Substitutions in a nanobody against the Phi Mu50B-like protein

The target is the Phi Mu50B-like protein: MPEIIGIVKVDFTDLEDNRHVYMKGHVYPRKGYDPTNERIKSLASVENKRNEQMIYIVNDKLTKKELVEIASVVGLQVDEKQTKAEIINTFESLE

The starting nanobody, numbered sequentially and not by an antibody scheme: QVQLQESGGGLVQPGGSLRLSCAASGFTFSEDAMSWVRQAPGEGREWVSTIDEDGGPTYYADSVEGRFTIARDNVKNTLYLLMDSLKSDDTAVYYCARFEEHEGVLIIKYWGQGTQVTVSS

Modelled complex:
Amino acid sequence: MPEIIGIVKVDFTDLEDNRHVYMKGHVYPRKGYDPTNERIKSLASVENKRNEQMIYIVNDKLTKKELVEIASVVGLQVDEKQTKAEIINTFESLE
Amino acid sequence: QVQLQESGGGLVQPGGSLRLSCAASGFTFSEDAMSWVRQAPGEGREWVSTIDEDGGPTYYADSVEGRFTIARDNVKNTLYLLMDSLKSDDTAVYYCARFEEHEGVLIIKYWGQGTQVTVSS
């Protein structure tokens, strides 16, 4: 069971995940794939050779403002009156 | 400059067939993997299929596997999507796309204008 919820920021095909196609707003990693922490760090950062962040890391350390901003960027509708926990649960239920 | 032009969309009844084409120019088509993606109204983009540069390996989303066939003609610089057994859920604008690769990540950098496919009775 993965402890990390990634939300795809930019569509990409992952050659390390057998060419699986990750589309904006979907969950990374897909069910059944267990990436290295190094891979997750590279995908979640602009500090890489591609100079582009591919996923957002979503967890309870983010502020509600940050969670709402991520949802807006990926086109997921959330109610700003929801709690942080409810918003995170919405991300976790994506496939 | 890179140019991708989709065509072949239209209105079709459920169970029908269509062939989409994508004319490519401005790059060495035979050296790049190519994909079809689609977008239904009010939804995000959905990956449909990918074909490697030599036409060997092909890849399909579960929702279209067995019904759609991706193909390429590296002499004519054209990408195809043969769609059979069309369903209403296949209604979308279909785009062809070209990738760039960095560190095991293929990123779609170029899109065509799209061609509309509408499946309705």

All structures and changes in binding described here are computed predictions, and none is measured.

1. The E101D/V105L mutant of the binder is predicted to lose affinity against the starting design, which remains the incumbent. Both positions lie in CDR3, where E101 rests against the target's L15 and V105 nestles among its F12, R50 and M54. The mutant cannot be placed reliably, so its contacts are unknown. Leucine may crowd a site that suits valine, but the shorter acid at 101 could equally be responsible.

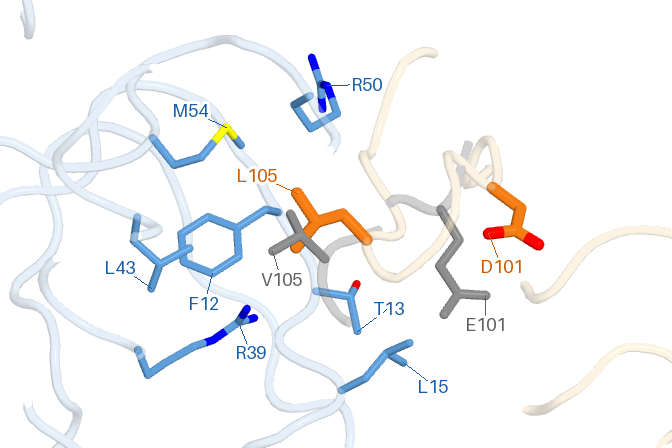
V105L and E101D near target F12, L15, R50 and M54, with old side chains gray, new ones orange and target residues blue. Throughout, dashed lines are the polar contacts of just the one model drawn; the text goes by what most predictions agree on, which may be fewer bonds.

2. With the incumbent as the baseline, D52K with H102Q lowers predicted affinity for the target. The binder's D52, in CDR2, forms a salt bridge with target R19, and H102 in CDR3 leans on target R50. No dependable complex emerges for the mutant. A lysine facing R19 would turn attraction into repulsion, a plausible cause, though its effect cannot be separated from that of losing the histidine ring.

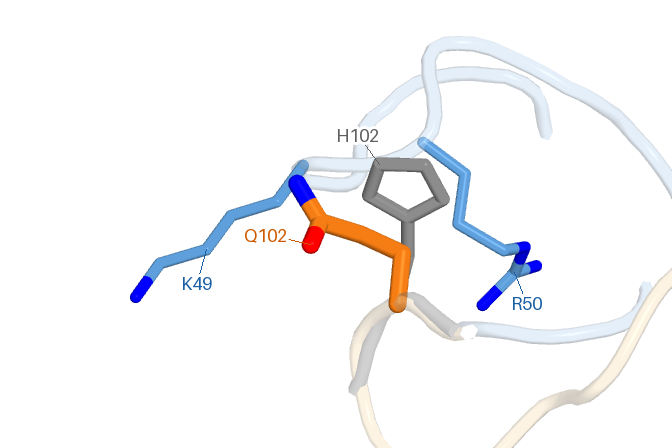
H102Q beside target K49 and R50.

3. Computed against the incumbent, L106W with I107R is negative for binding. In CDR3, L106 hydrogen-bonds backbone to backbone with target T13 and lies against T13 and L15, while I107 touches target M54. The substitutions put a bulky ring and a charge side by side where the loop was aliphatic. The mutant's position on the target is uncertain, so the contacts do not tell us which change matters.

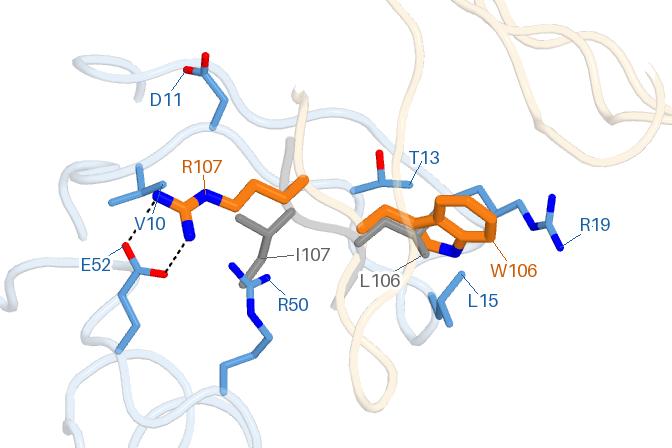
L106W and I107R with target V10, T13, L15, R19 and E52.

4. Y59T with V105F is worth a look, because it impairs modelled binding. Y59 in CDR2 both lies against target R19 and hydrogen-bonds to it, and threonine is probably too short to do the same. Phenylalanine at 105 needs much more room than valine beside target F12 and M54. Again a losing mutant has a larger residue there, but with a second substitution and no trustworthy pose, crowding is only an inference.

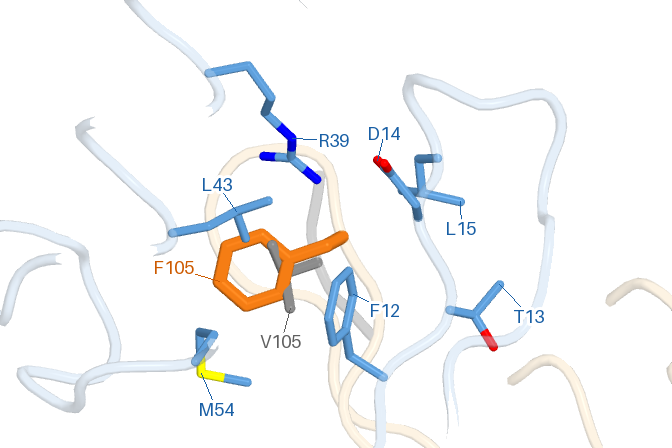
V105F among target F12, L15, R39, L43 and M54.

5. For E101V with H102D, the predicted effect is unfavorable for binding. These substitutions replace the CDR3 side chains that touch target L15 and R50, respectively. On paper, valine suits a leucine neighbor and aspartate suits an arginine, yet the mutant finds no well-defined binding mode. The shorter side chains may simply fail to reach those partners.

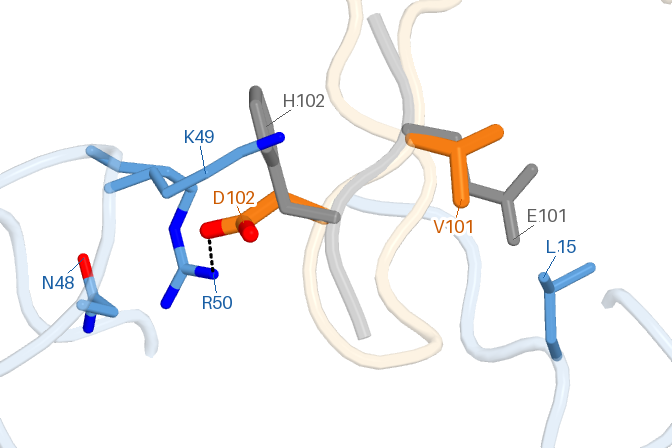
H102D and E101V near target L15, N48, K49 and R50.

6. According to the structural model, E101M with L106V decreases binding to the target. In the incumbent, both positions contact target L15, and L106 also pairs with the backbone of target T13. Methionine could plausibly keep a nonpolar contact, whereas valine would cover less of this surface than leucine. That reading is tentative, since the mutant's placement is unresolved.

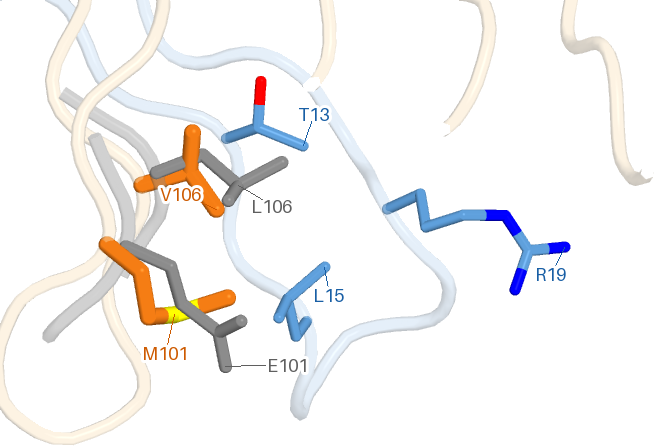
L106V and E101M with target T13, L15 and R19.

7. The G104D/L106W mutant gains predicted affinity and replaces the starting design as the incumbent. In CDR3, D104 keeps glycine's backbone hydrogen bond to target R39 and loses the one to L15, while its side chain lies against R39 and forms salt bridges with R39 and R50. W106 retains leucine's contacts with target T13 and L15 and extends to R19. Elsewhere, the binder's V37 and F99 meet target M23 and V21, and Y59 loses its hydrogen bond to R19. Since L106W lost alongside I107R, its value may depend on its neighbors, or G104D may supply the gain.

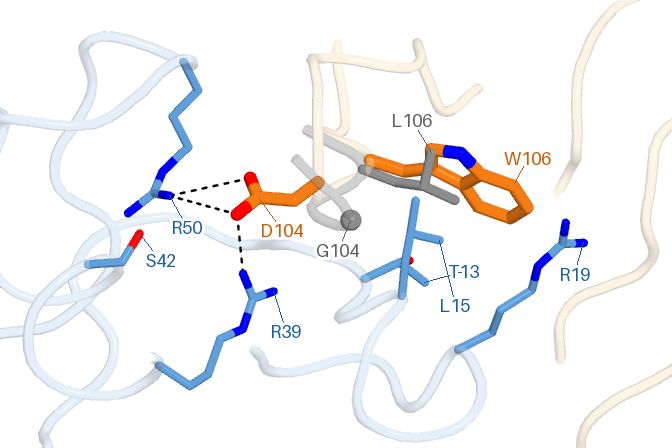
L106W and G104D with target T13, L15, R19, R39 and R50.

8. Relative to the new incumbent, Y59W with H102K keeps predicted affinity about at baseline, and neither substitution is retained. Tryptophan rests on target R19 much as tyrosine does. K102 stays against target R50, trading histidine's hydrogen bond to that residue's backbone for a salt bridge with target E52. One polar interaction may roughly pay for the other.

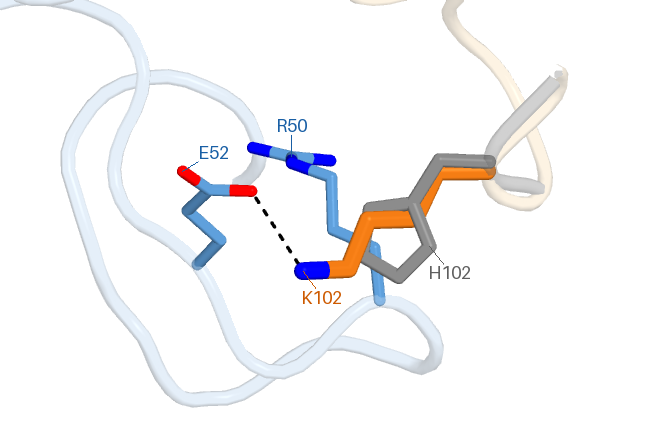
H102K beside target R50 and E52.

9. F99I with I107R, computed against the incumbent, comes out positive for binding, and both are carried forward. F99 in CDR3 lies against target T13 and V21, whereas I99 makes no lasting contact. I107 only grazes target D11, E52 and M54, but R107 settles against V10 and E52 and forms a salt bridge with the latter. The binder's Y59 also regains its hydrogen bond to target R19. The new charge pair is an attractive explanation, though not an isolated one. W106 and R107, which lost together in the starting background, now coexist in a better design.

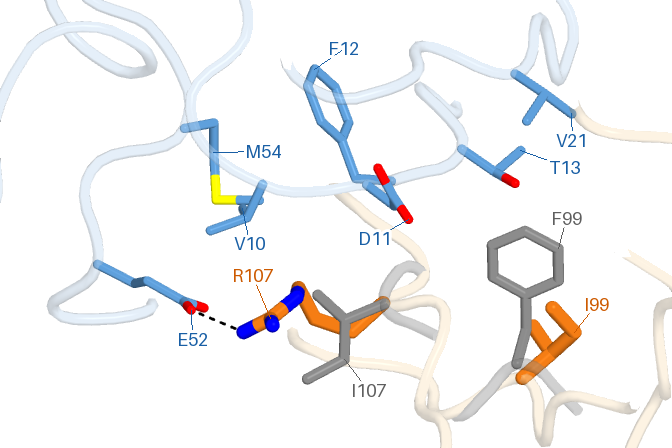
I107R and F99I with target V10, T13, V21, E52 and M54.

10. H102Q with I108L deserves a look, because it hardly moves predicted binding, and the incumbent stands. H102 hydrogen-bonds to target E52 and the backbone of R50, while glutamine merely brushes them. Further along CDR3, L108 preserves isoleucine's backbone pairing with target D11 and its packing against D11 and F12, and adds V21. Small gains and losses may cancel, or both positions may be tolerant.

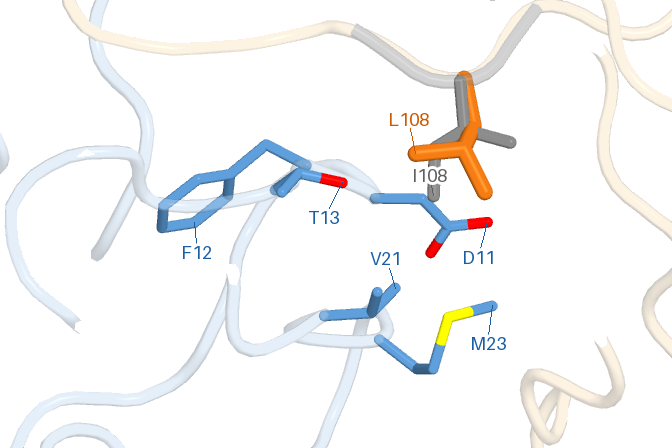
I108L near target D11, F12, T13 and V21.

11. For Y59I with D104V, the computed effect is strongly unfavorable for binding. Isoleucine cannot supply tyrosine's hydrogen bond to target R19, and valine cannot replace aspartate's salt bridges with target R39 and R50. No credible complex is obtained. A branched, nonpolar residue at 104 may fit poorly among these charges or distort the backbone that bonds to R39, although Y59I may share the blame.

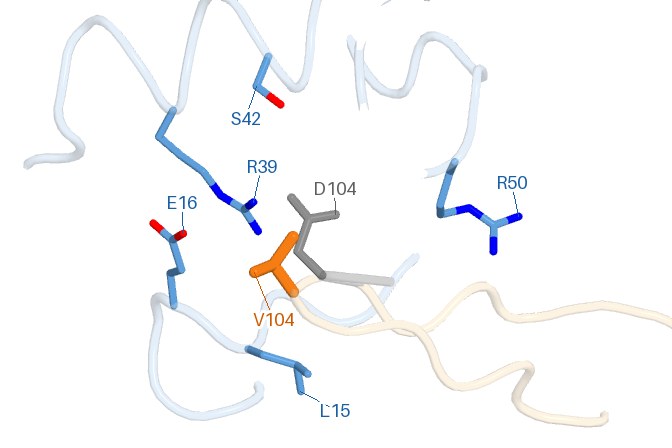
D104V among target L15, E16, R39 and R50.

12. In the model, D52W with R107A greatly decreases binding. The binder's D52 no longer has a persistent target contact, whereas R107 lies against target V10 and pairs with target E52. Cutting arginine back to alanine removes both reach and charge, making it the more obvious suspect. Still, the mutant has no settled orientation, and a bulky tryptophan in CDR2 could do its own damage.

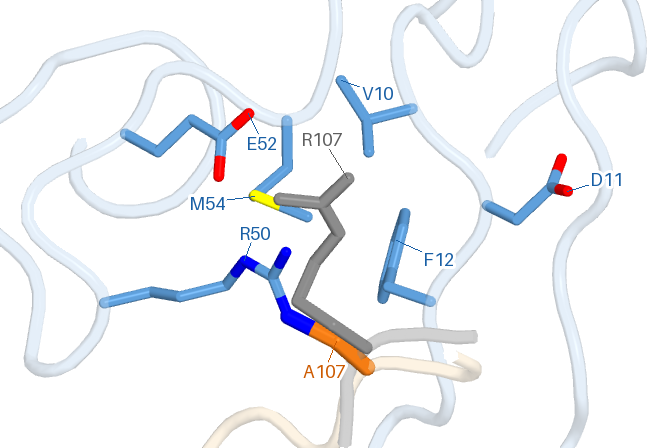
R107A with target V10, D11, E52 and M54.

13. The E101D/H102L mutant is predicted to gain affinity and becomes the incumbent. Neither acid at 101 holds a steady contact with the target. L102 keeps the packing against target R50 but gives up histidine's hydrogen bonds and its contact with target E52. In the framework, R45 takes over from V37 against target M23, losing a salt bridge with target D11 but escaping the like charge of K24, and W47 meets target R19. The local contacts do not readily explain the gain, though they suggest that hydrogen bonds from 102 are dispensable.

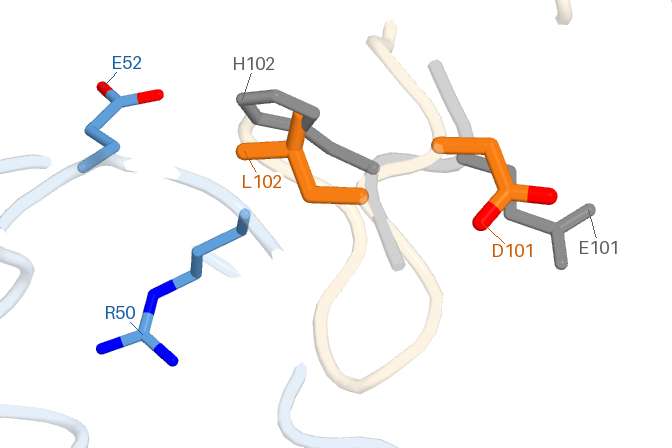
H102L and E101D near target R50 and E52.

14. Against this incumbent, W106T with I108H sharply lowers predicted affinity. The backbone hydrogen bonds to target T13 and D11 survive, but the binder shifts. T106 packs only against target L15, where tryptophan also covers T13 and R19. H108 keeps isoleucine's contacts and adds a hydrogen bond to T13, while framework W111 loses its bond to target D11. Losing the broad indole surface at 106 probably matters, although the more polar residue at 108 may contribute.

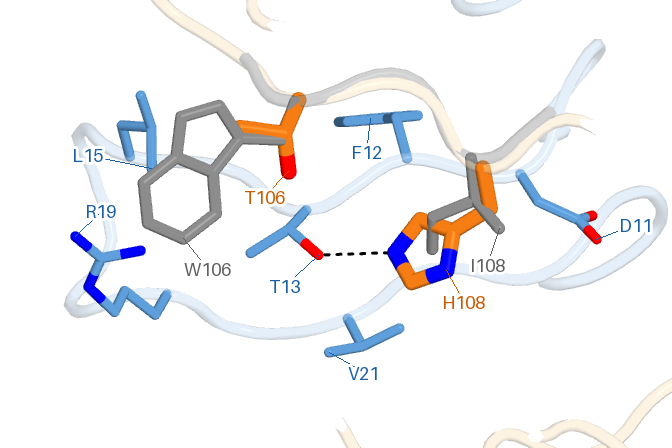
W106T and I108H with target D11, F12, T13, L15 and R19.

15. Computed against the incumbent, E103T with W106T is strongly negative for binding. E103 in CDR3 only skims target L15 and K49, so it has little direct contact to lose, while W106 spreads across target T13, L15 and R19. This mutant cannot be positioned with any certainty. W106T is common to this large loss and the previous one, which strengthens the case for tryptophan without isolating it.

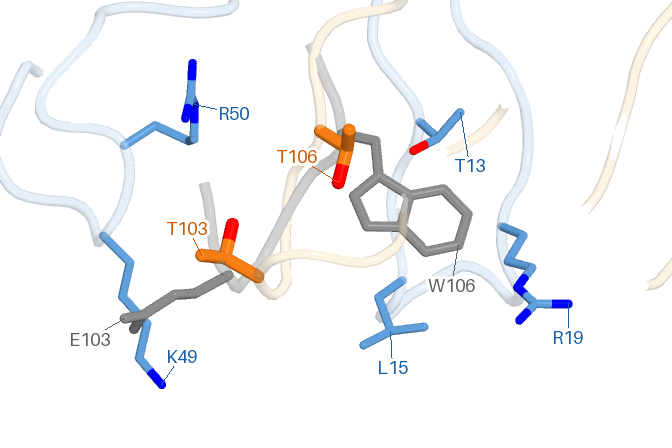
W106T and E103T with target T13, L15, R19 and K49.

16. E103Y with D104K merits a look, because it leaves modelled binding about where it is, and the incumbent stays. Y103 gains a backbone hydrogen bond to target R39, where glutamate made only glancing contacts. K104 forfeits the salt bridges with target R39 and R50 but keeps the backbone bonds to L15 and R39, and it lies against target E16, whose charge is unfriendly to aspartate. Meanwhile, the binder's E100 picks up a salt bridge with R50. An acid at 104 thus appears replaceable, at least with these compensations.

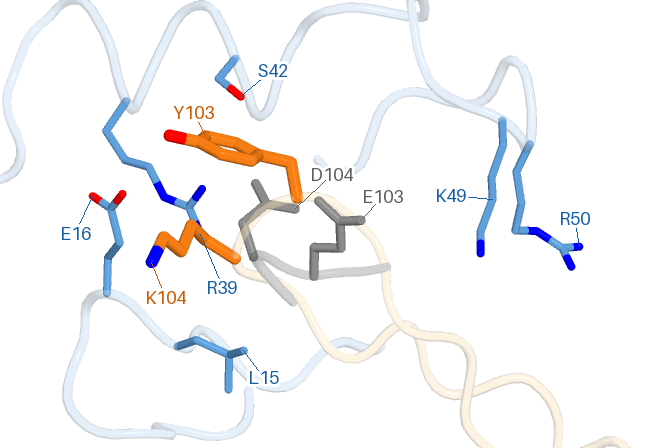
D104K and E103Y among target L15, E16, R39, K49 and R50.

The best design overall is mutant 13, which carries F99I, E101D, H102L, G104D, L106W and I107R. Its interface is modelled with confidence, and it is predicted to bind far better than the starting design.

Its sequence is: QVQLQESGGGLVQPGGSLRLSCAASGFTFSEDAMSWVRQAPGEGREWVSTIDEDGGPTYYADSVEGRFTIARDNVKNTLYLLMDSLKSDDTAVYYCARIEDLEDVWRIKYWGQGTQVTVSS

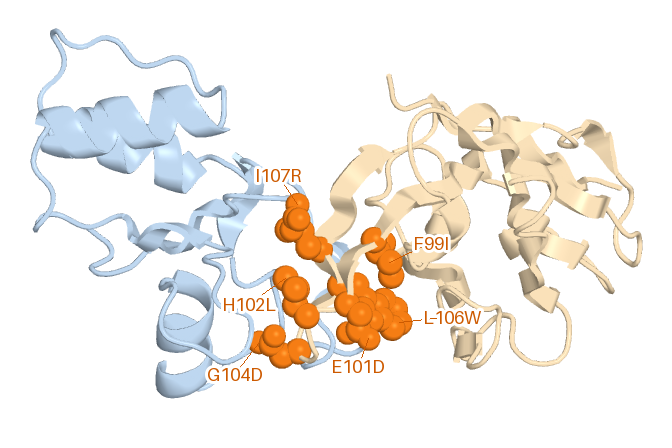
The whole final complex, with the target pale blue, the binder pale orange and side chains that differ from the start as orange spheres.

The predictions favor a binder whose CDR3 residues 104 to 108 run along the target, with the backbones of 104, 106 and 108 hydrogen-bonded to target L15, T13 and D11. Because substitutions come in pairs, the side-chain preferences are inferences. Position 104 suits aspartate beside target R39 and R50, though lysine is tolerated alongside Y103. The favored pattern continues with a compact valine at 105 against target F12 and M54, a broad aromatic at 106 over T13, L15 and R19, arginine at 107 paired with target E52, and isoleucine or leucine at 108 against F12. Around this core, leucine suffices at 102 against target R50, and framework R45, W47 and W111 cover target R19, V21 and M23.

The predictions argue against enlarging 105, shrinking 106 or 107, and placing valine at 104, and they give reason to keep an aromatic residue at 59. They also favor judging each substitution in its current background, since E101D, L106W and I107R all appear first in losing mutants and all belong to the best design.